Interviewer: What surface of the target does this nanobody cover?

Designer: The target is a bacterial putative pre-16S rRNA nuclease. The binder lies across a stretch of its strands and reaches the helices and loops on either side, where hydrophobic side chains mix with charged ones. All structures here are computed, and each change in binding is judged from a predicted interface, with no laboratory measurement.

Interviewer: The target sequence is: MEEKRILAIDYGSKRIGIAITDPLNMFAYPLTTLSNDSRFFENLKKIIDDYHVIKIIVGTPLKESGESSITSLAVEKFVEELKKKINLPIELIDERYSSEIAKQRIIESVKSKKRRRDKSLIDKNAAAVILEDYMKSL

The starting binder is: DVQLVESGGGLVQPGGSLRLSCVASGFTFSLVTMGWVRQAPGKGLEWVSEINTEGEANYADSVKGRFAISRDNAKNTLYLQMNRLKPEDTAVYYCARGEMLYGGIGYAGQGTQVTVSS

Numbering runs sequentially along each chain, with no antibody scheme. Each trial is compared with the baseline, the best design so far. What does E99M do?

Designer: It is computed to be strongly unfavorable. The binder's Glu99, in CDR3, rests against the target's Tyr29 and Tyr51 and hydrogen-bonds to the latter. With methionine, the model finds no reliable placement for the binder. Methionine has reach but no carboxylate, which suggests that the polar tip matters.

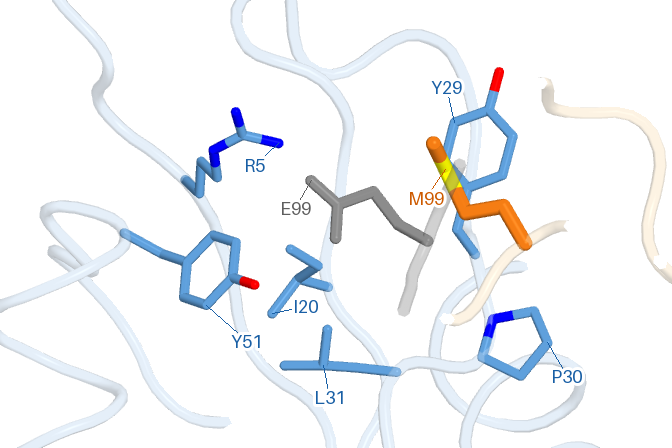
E99M is shown near target Arg5, Tyr29 and Tyr51, with the old side chain gray, the new one orange and target residues blue. The close-ups each come from a single predicted structure, whose polar contacts are dashed; only those that persist from model to model count as bonds in the text.

Interviewer: What about V32D with E99Q?

Designer: The pair comes out far behind in the prediction. The binder's Val32, in CDR1, only grazes target Leu31, Thr32 and Tyr51. Aspartate brings a charge to that fairly hydrophobic spot, while glutamine removes the charge at 99. No dependable complex emerges, and the blame cannot be divided between them.

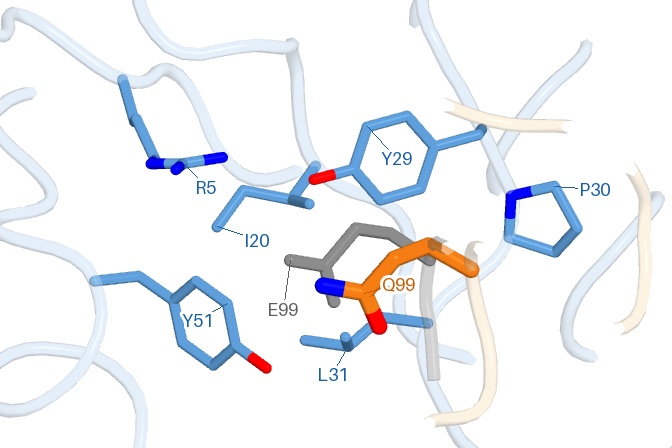
E99Q is shown with target Arg5, Tyr29 and Tyr51.

Interviewer: And T33S with L101K?

Designer: That is a large predicted loss. The binder's Thr33 makes a backbone hydrogen bond to target Thr32 and also bonds to Lys124, while its Leu101, in CDR3, has no lasting partner. Serine drops a methyl group and lysine adds positive charge, but the variant's placement is too uncertain to show which matters.

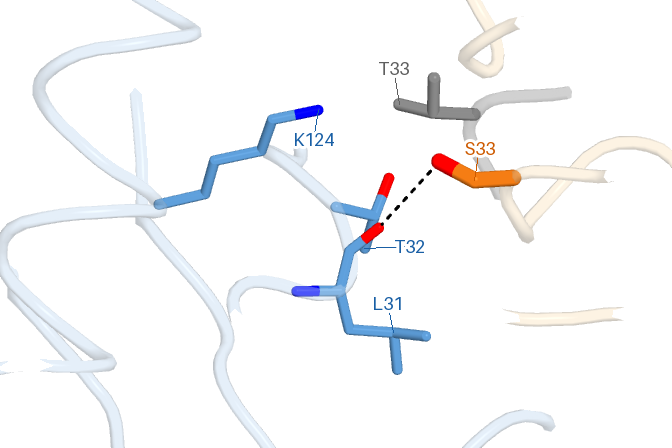
T33S is shown beside target Leu31, Thr32 and Lys124.

Interviewer: How does N58Y fare?

Designer: It comes out about level in the prediction, so the baseline stays. The binder's Asn58, at the end of CDR2, lies against target Arg115 and hydrogen-bonds to Asp118. Tyrosine keeps these contacts and reaches target Lys114. However, binder Glu50 now sits near the like charge of Asp118, which may offset the extra packing.

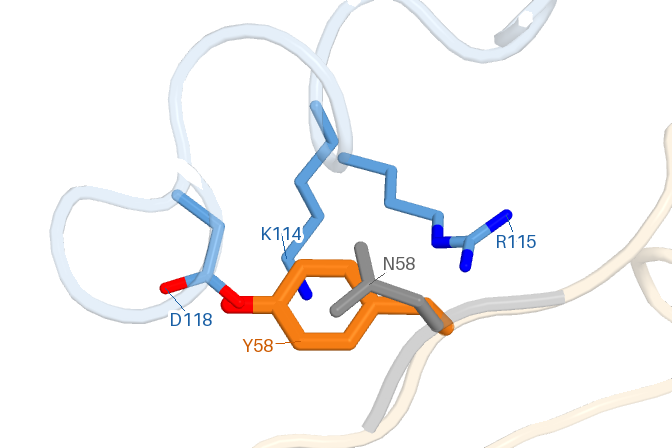
N58Y is shown with target Lys114, Arg115 and Asp118.

Interviewer: What happens with L31E and T33Q together?

Designer: The variant is much less likely to bind, by the model. The binder's Leu31, in CDR1, nestles against Asn43, Lys46 and Ile47 on a target helix and, like binder Thr33, makes a backbone hydrogen bond to target Thr32. A charge at 31 could spoil that packing, and a longer side chain at 33 could crowd the strand. With no trustworthy structure for the pair, either is possible.

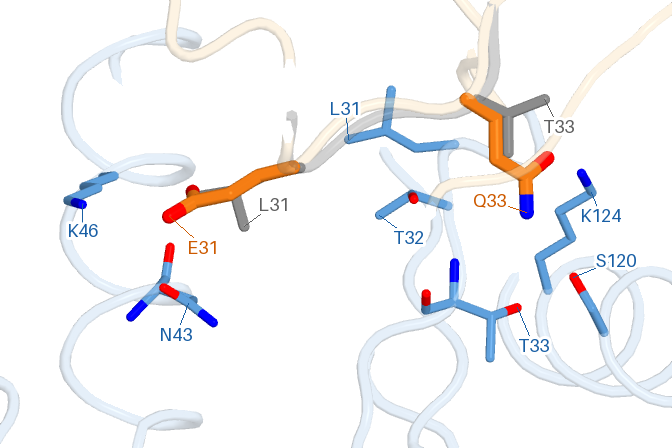
L31E and T33Q are laid onto the earlier design's pose, near target Thr32, Asn43, Lys46 and Lys124.

Interviewer: What does G26K do?

Designer: The prediction is essentially unchanged, and the mutation is not kept. Neither glycine nor lysine at this CDR1 position holds a contact with the target. Binder Thr53 loses its hydrogen bond to the backbone of target Thr33, at no evident cost.

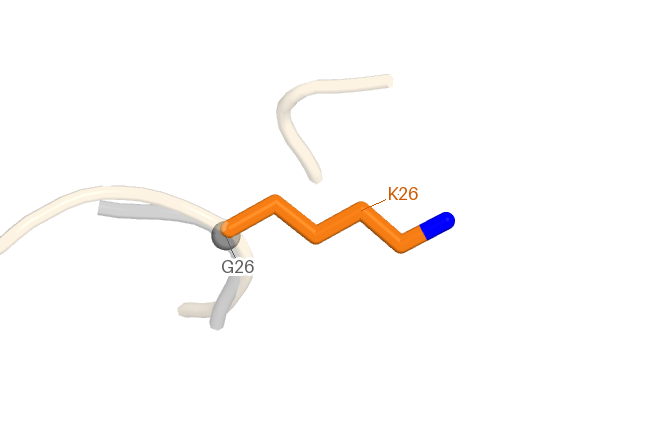
G26K is shown with no target residue close enough to be drawn.

Interviewer: And Y107D?

Designer: It is computed to be roughly neutral, so the baseline holds. The binder's Tyr107, at the end of CDR3, has no consistent target partner, and aspartate lands near the like-charged target Glu3. Binder Glu54 loses its bond to target Ser35, and binder Tyr102 stops packing against target Leu121 and Lys124. The contacts do not explain why this costs so little.

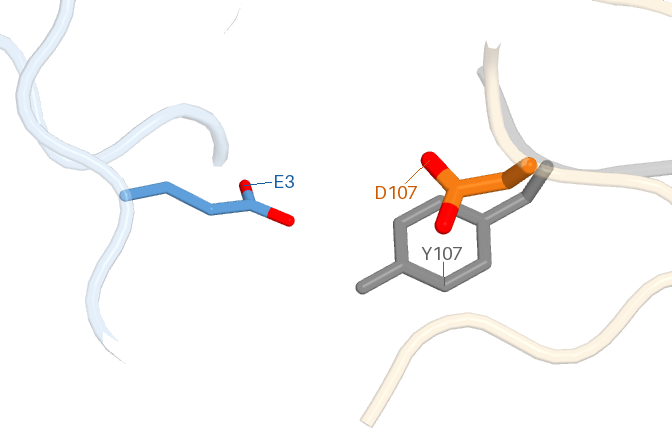
Y107D is shown near target Glu3.

Interviewer: How does E99R compare?

Designer: It scores far below the baseline. Arginine replaces the glutamate that engages target Tyr29 and Tyr51, and the model cannot settle on a complex. Methionine and arginine both lack the acid, so the site probably favors a negative charge, plausibly because target Arg5 is nearby.

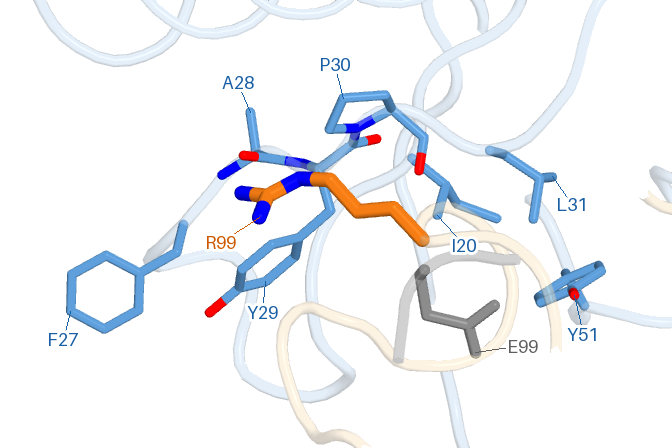
E99R is laid onto the earlier design's pose, among target Ile20, Tyr29 and Tyr51.

Interviewer: What about E50D with G98S?

Designer: Together they are a predicted loss. The binder's Glu50, at the start of CDR2, forms salt bridges with target Arg115 and Lys124, and its Gly98, in CDR3, skims target Pro30 and Leu31. Aspartate may fall short of those partners, or serine may crowd the strand. The new arrangement is too uncertain to say.

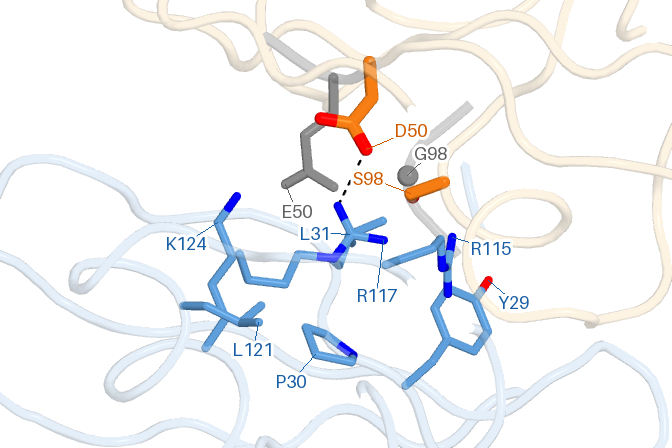
E50D and G98S are shown with target Pro30, Leu31, Arg115 and Lys124.

Interviewer: What does Y102F give?

Designer: It comes out behind in the prediction. The binder's Tyr102, in CDR3, lies against target Pro30, Leu121 and Lys124 and hydrogen-bonds to that lysine. Phenylalanine lacks only the hydroxyl, yet the binder is no longer placed with confidence, so that group may help position the ring.

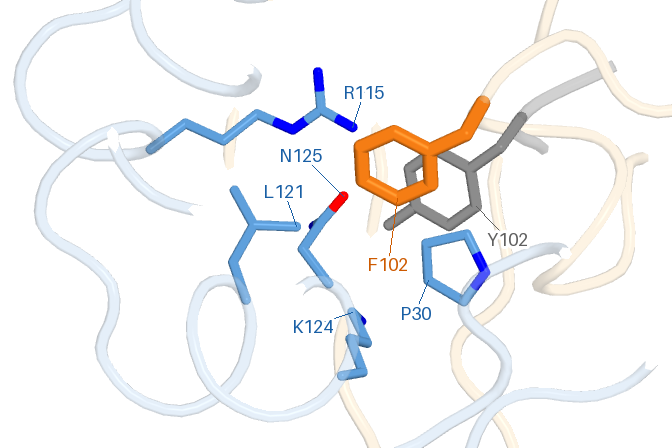
Y102F is shown beside target Pro30, Leu121 and Lys124.

Interviewer: And V32H?

Designer: The model makes it much less likely to bind. Valine's light touch on target Leu31, Thr32 and Tyr51 gives way to an unresolved interface. Histidine is wider and more polar, and presumably suits this small hydrophobic space poorly.

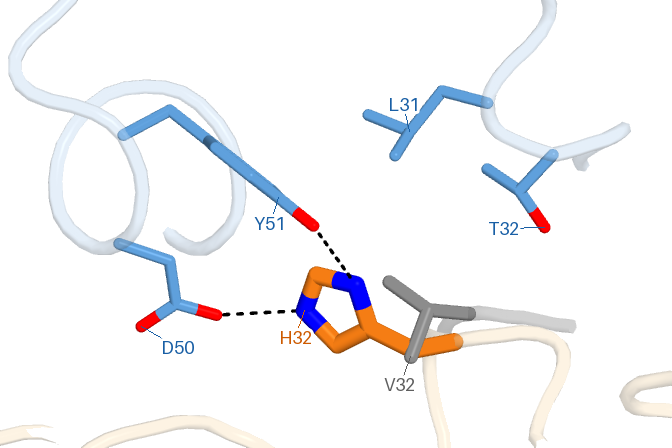
V32H is shown with target Leu31, Thr32, Asp50 and Tyr51.

Interviewer: How does E50Y do?

Designer: It is computed to be unfavorable. Tyrosine cannot replace the salt bridges to target Arg115 and Lys124, and no convincing placement appears. A long acidic side chain seems the better match for this basic patch.

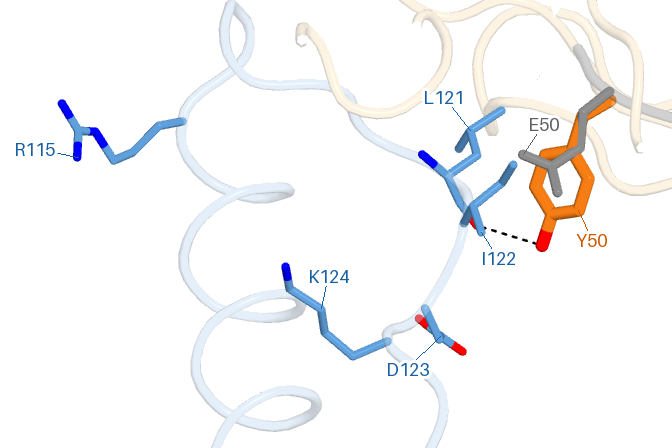
E50Y is shown near target Arg115, Leu121 and Lys124.

Interviewer: What about V32I?

Designer: It is a predicted gain and becomes the baseline. Where valine only brushes the surface, isoleucine packs against target Leu31 and Ile47, although binder Tyr102 slips off target Leu121. The extra carbon probably fills a gap while keeping the branched, nonpolar character that histidine lacks.

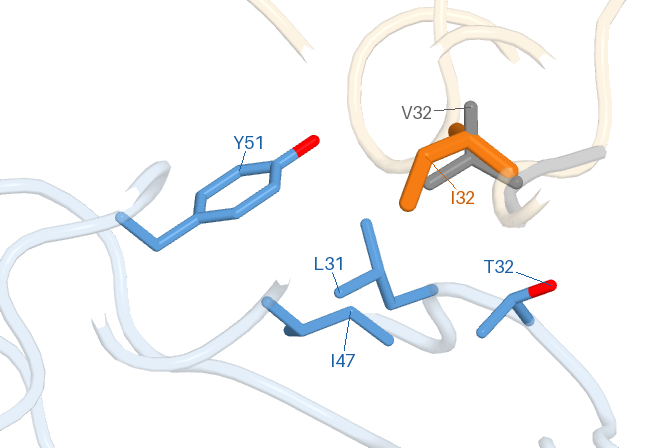
V32I is shown with target Leu31, Ile47 and Tyr51.

Interviewer: With Ile32 in the binder, what does T33D do?

Designer: It scores above the baseline and is carried forward. In place of threonine's backbone hydrogen bond to target Thr32, aspartate both bonds to and packs against that residue, and it forms a salt bridge with target Lys124. That charge pairing is the likely benefit. Elsewhere, binder Asn52 gains a bond to target Ser120 and binder Glu99 gains packing on target Tyr51, while binder Thr53 and Glu54 lose their bonds to the strand.

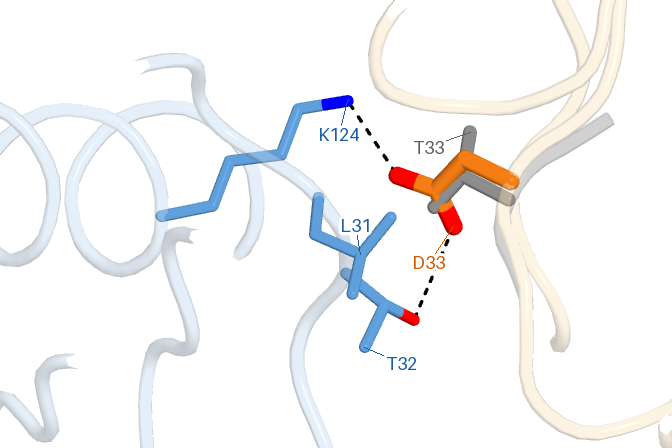
T33D is shown beside target Leu31, Thr32 and Lys124.

Interviewer: And E99D?

Designer: That mutation comes out behind in the prediction. In this baseline, binder Glu99 forms a salt bridge with target Arg5, lies against Tyr29 and Tyr51, and hydrogen-bonds to Tyr51. Aspartate keeps only the salt bridge. Charge alone appears insufficient without glutamate's length.

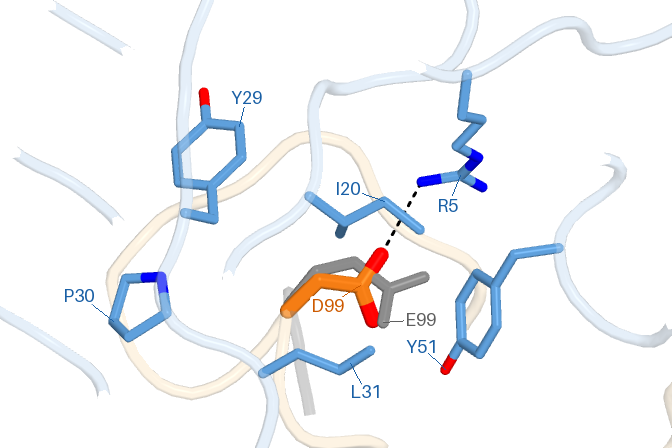
E99D is shown with target Arg5, Tyr29 and Tyr51.

Interviewer: What happens with T53H?

Designer: It is a large predicted loss. The binder's Thr53, in CDR2, is now only in glancing contact with target Thr32 and Thr33. Histidine bonds to the backbone of target Thr33 and rests on Leu34, and binder Glu54 regains its bond to target Ser35. Binder Glu99 does lose its packing on target Tyr51, but the contacts do not readily explain so large a drop.

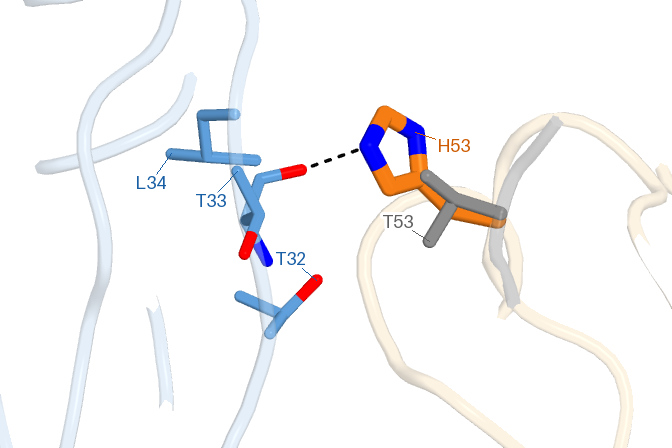
T53H is shown near target Thr32, Thr33 and Leu34.

Interviewer: How do D33S and Y102F fare together?

Designer: They score below the baseline. Serine makes a backbone hydrogen bond to target Thr32 and trades the Lys124 salt bridge for a hydrogen bond. Phenylalanine keeps tyrosine's packing and adds target Leu121, but cannot bond to Lys124. Binder Glu99 also loses its bridge to target Arg5, despite added contacts along the strand. Weaker polar pairing may be the cause, though this trial cannot separate the mutations.

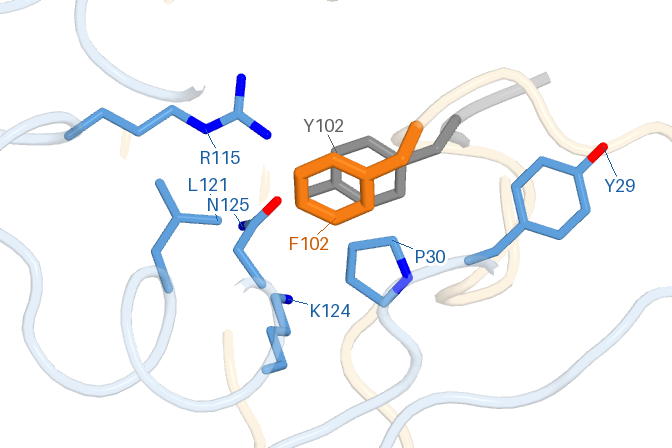
Y102F is shown with target Pro30, Leu121 and Lys124.

Interviewer: What about E56S with G103H?

Designer: The pair comes out ahead in the prediction, and both are kept. In CDR2, the binder's Glu56 sits near the like charge of target Asp118, whereas serine hydrogen-bonds to it. In CDR3, binder Gly103 hardly reaches target Tyr29, whereas histidine lies against Asp22, Pro23 and Tyr29.

Binder Glu99, Tyr102 and Ile105 also gain packing on target Ile20, Tyr29 and Pro23, respectively. In exchange, Glu99 stops packing on target Tyr51 and Tyr102 on Lys124, and binder Asn52 loses its bond to Ser120. Relieved repulsion and broader packing could each contribute, so neither mutation gets sole credit.

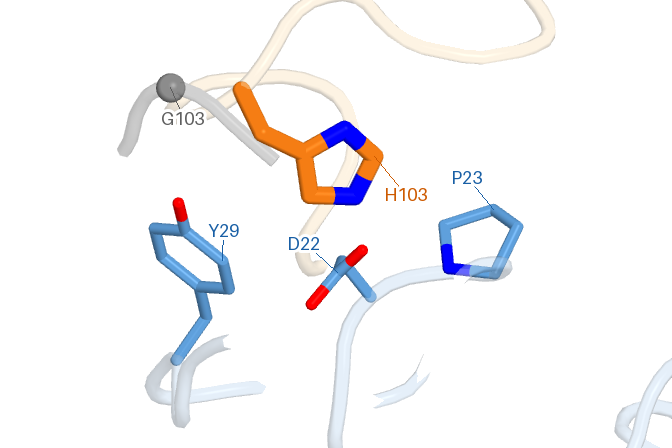
G103H is shown beside target Asp22, Pro23 and Tyr29.

Interviewer: Which design is best overall?

Designer: The one carrying V32I, T33D, E56S and G103H. It is far more likely to bind than the start, by the model, and its predicted interface is moderately confident.

Its sequence is: DVQLVESGGGLVQPGGSLRLSCVASGFTFSLIDMGWVRQAPGKGLEWVSEINTEGSANYADSVKGRFAISRDNAKNTLYLQMNRLKPEDTAVYYCARGEMLYHGIGYAGQGTQVTVSS

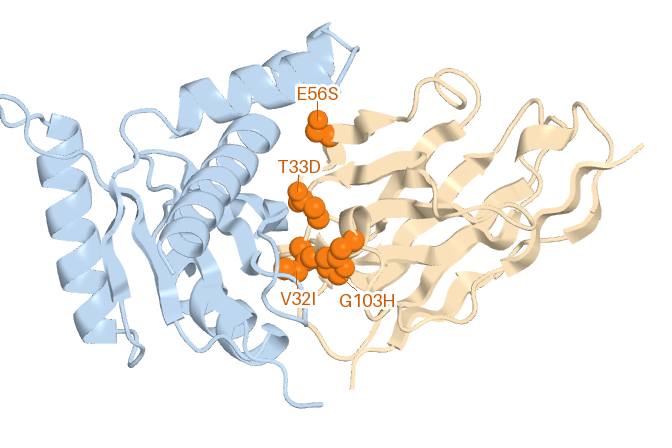
The whole final complex is shown with the target pale blue, the binder pale orange and the side chains that differ from the start as orange spheres.

Interviewer: What does this target want from a binder?

Designer: The predictions favor aliphatic side chains at binder positions 31 and 32, where the target's strand meets the helix bearing Ile47. The evidence is clearest for isoleucine at 32. They favor acids facing target Lys124, namely binder Asp33 and Glu50, and glutamate at 99, with the charge for target Arg5 and the reach for Tyr29 and Tyr51. Tyrosine is preferred to phenylalanine at 102, over target Pro30. Serine at 56 and histidine at 103 are favored as a pair, facing target Asp118 and the loop around Pro23.

The predictions argue against removing or shortening the acid at 99, putting tyrosine at 50, or placing histidine at 32 or 53, even where it appears to add contacts.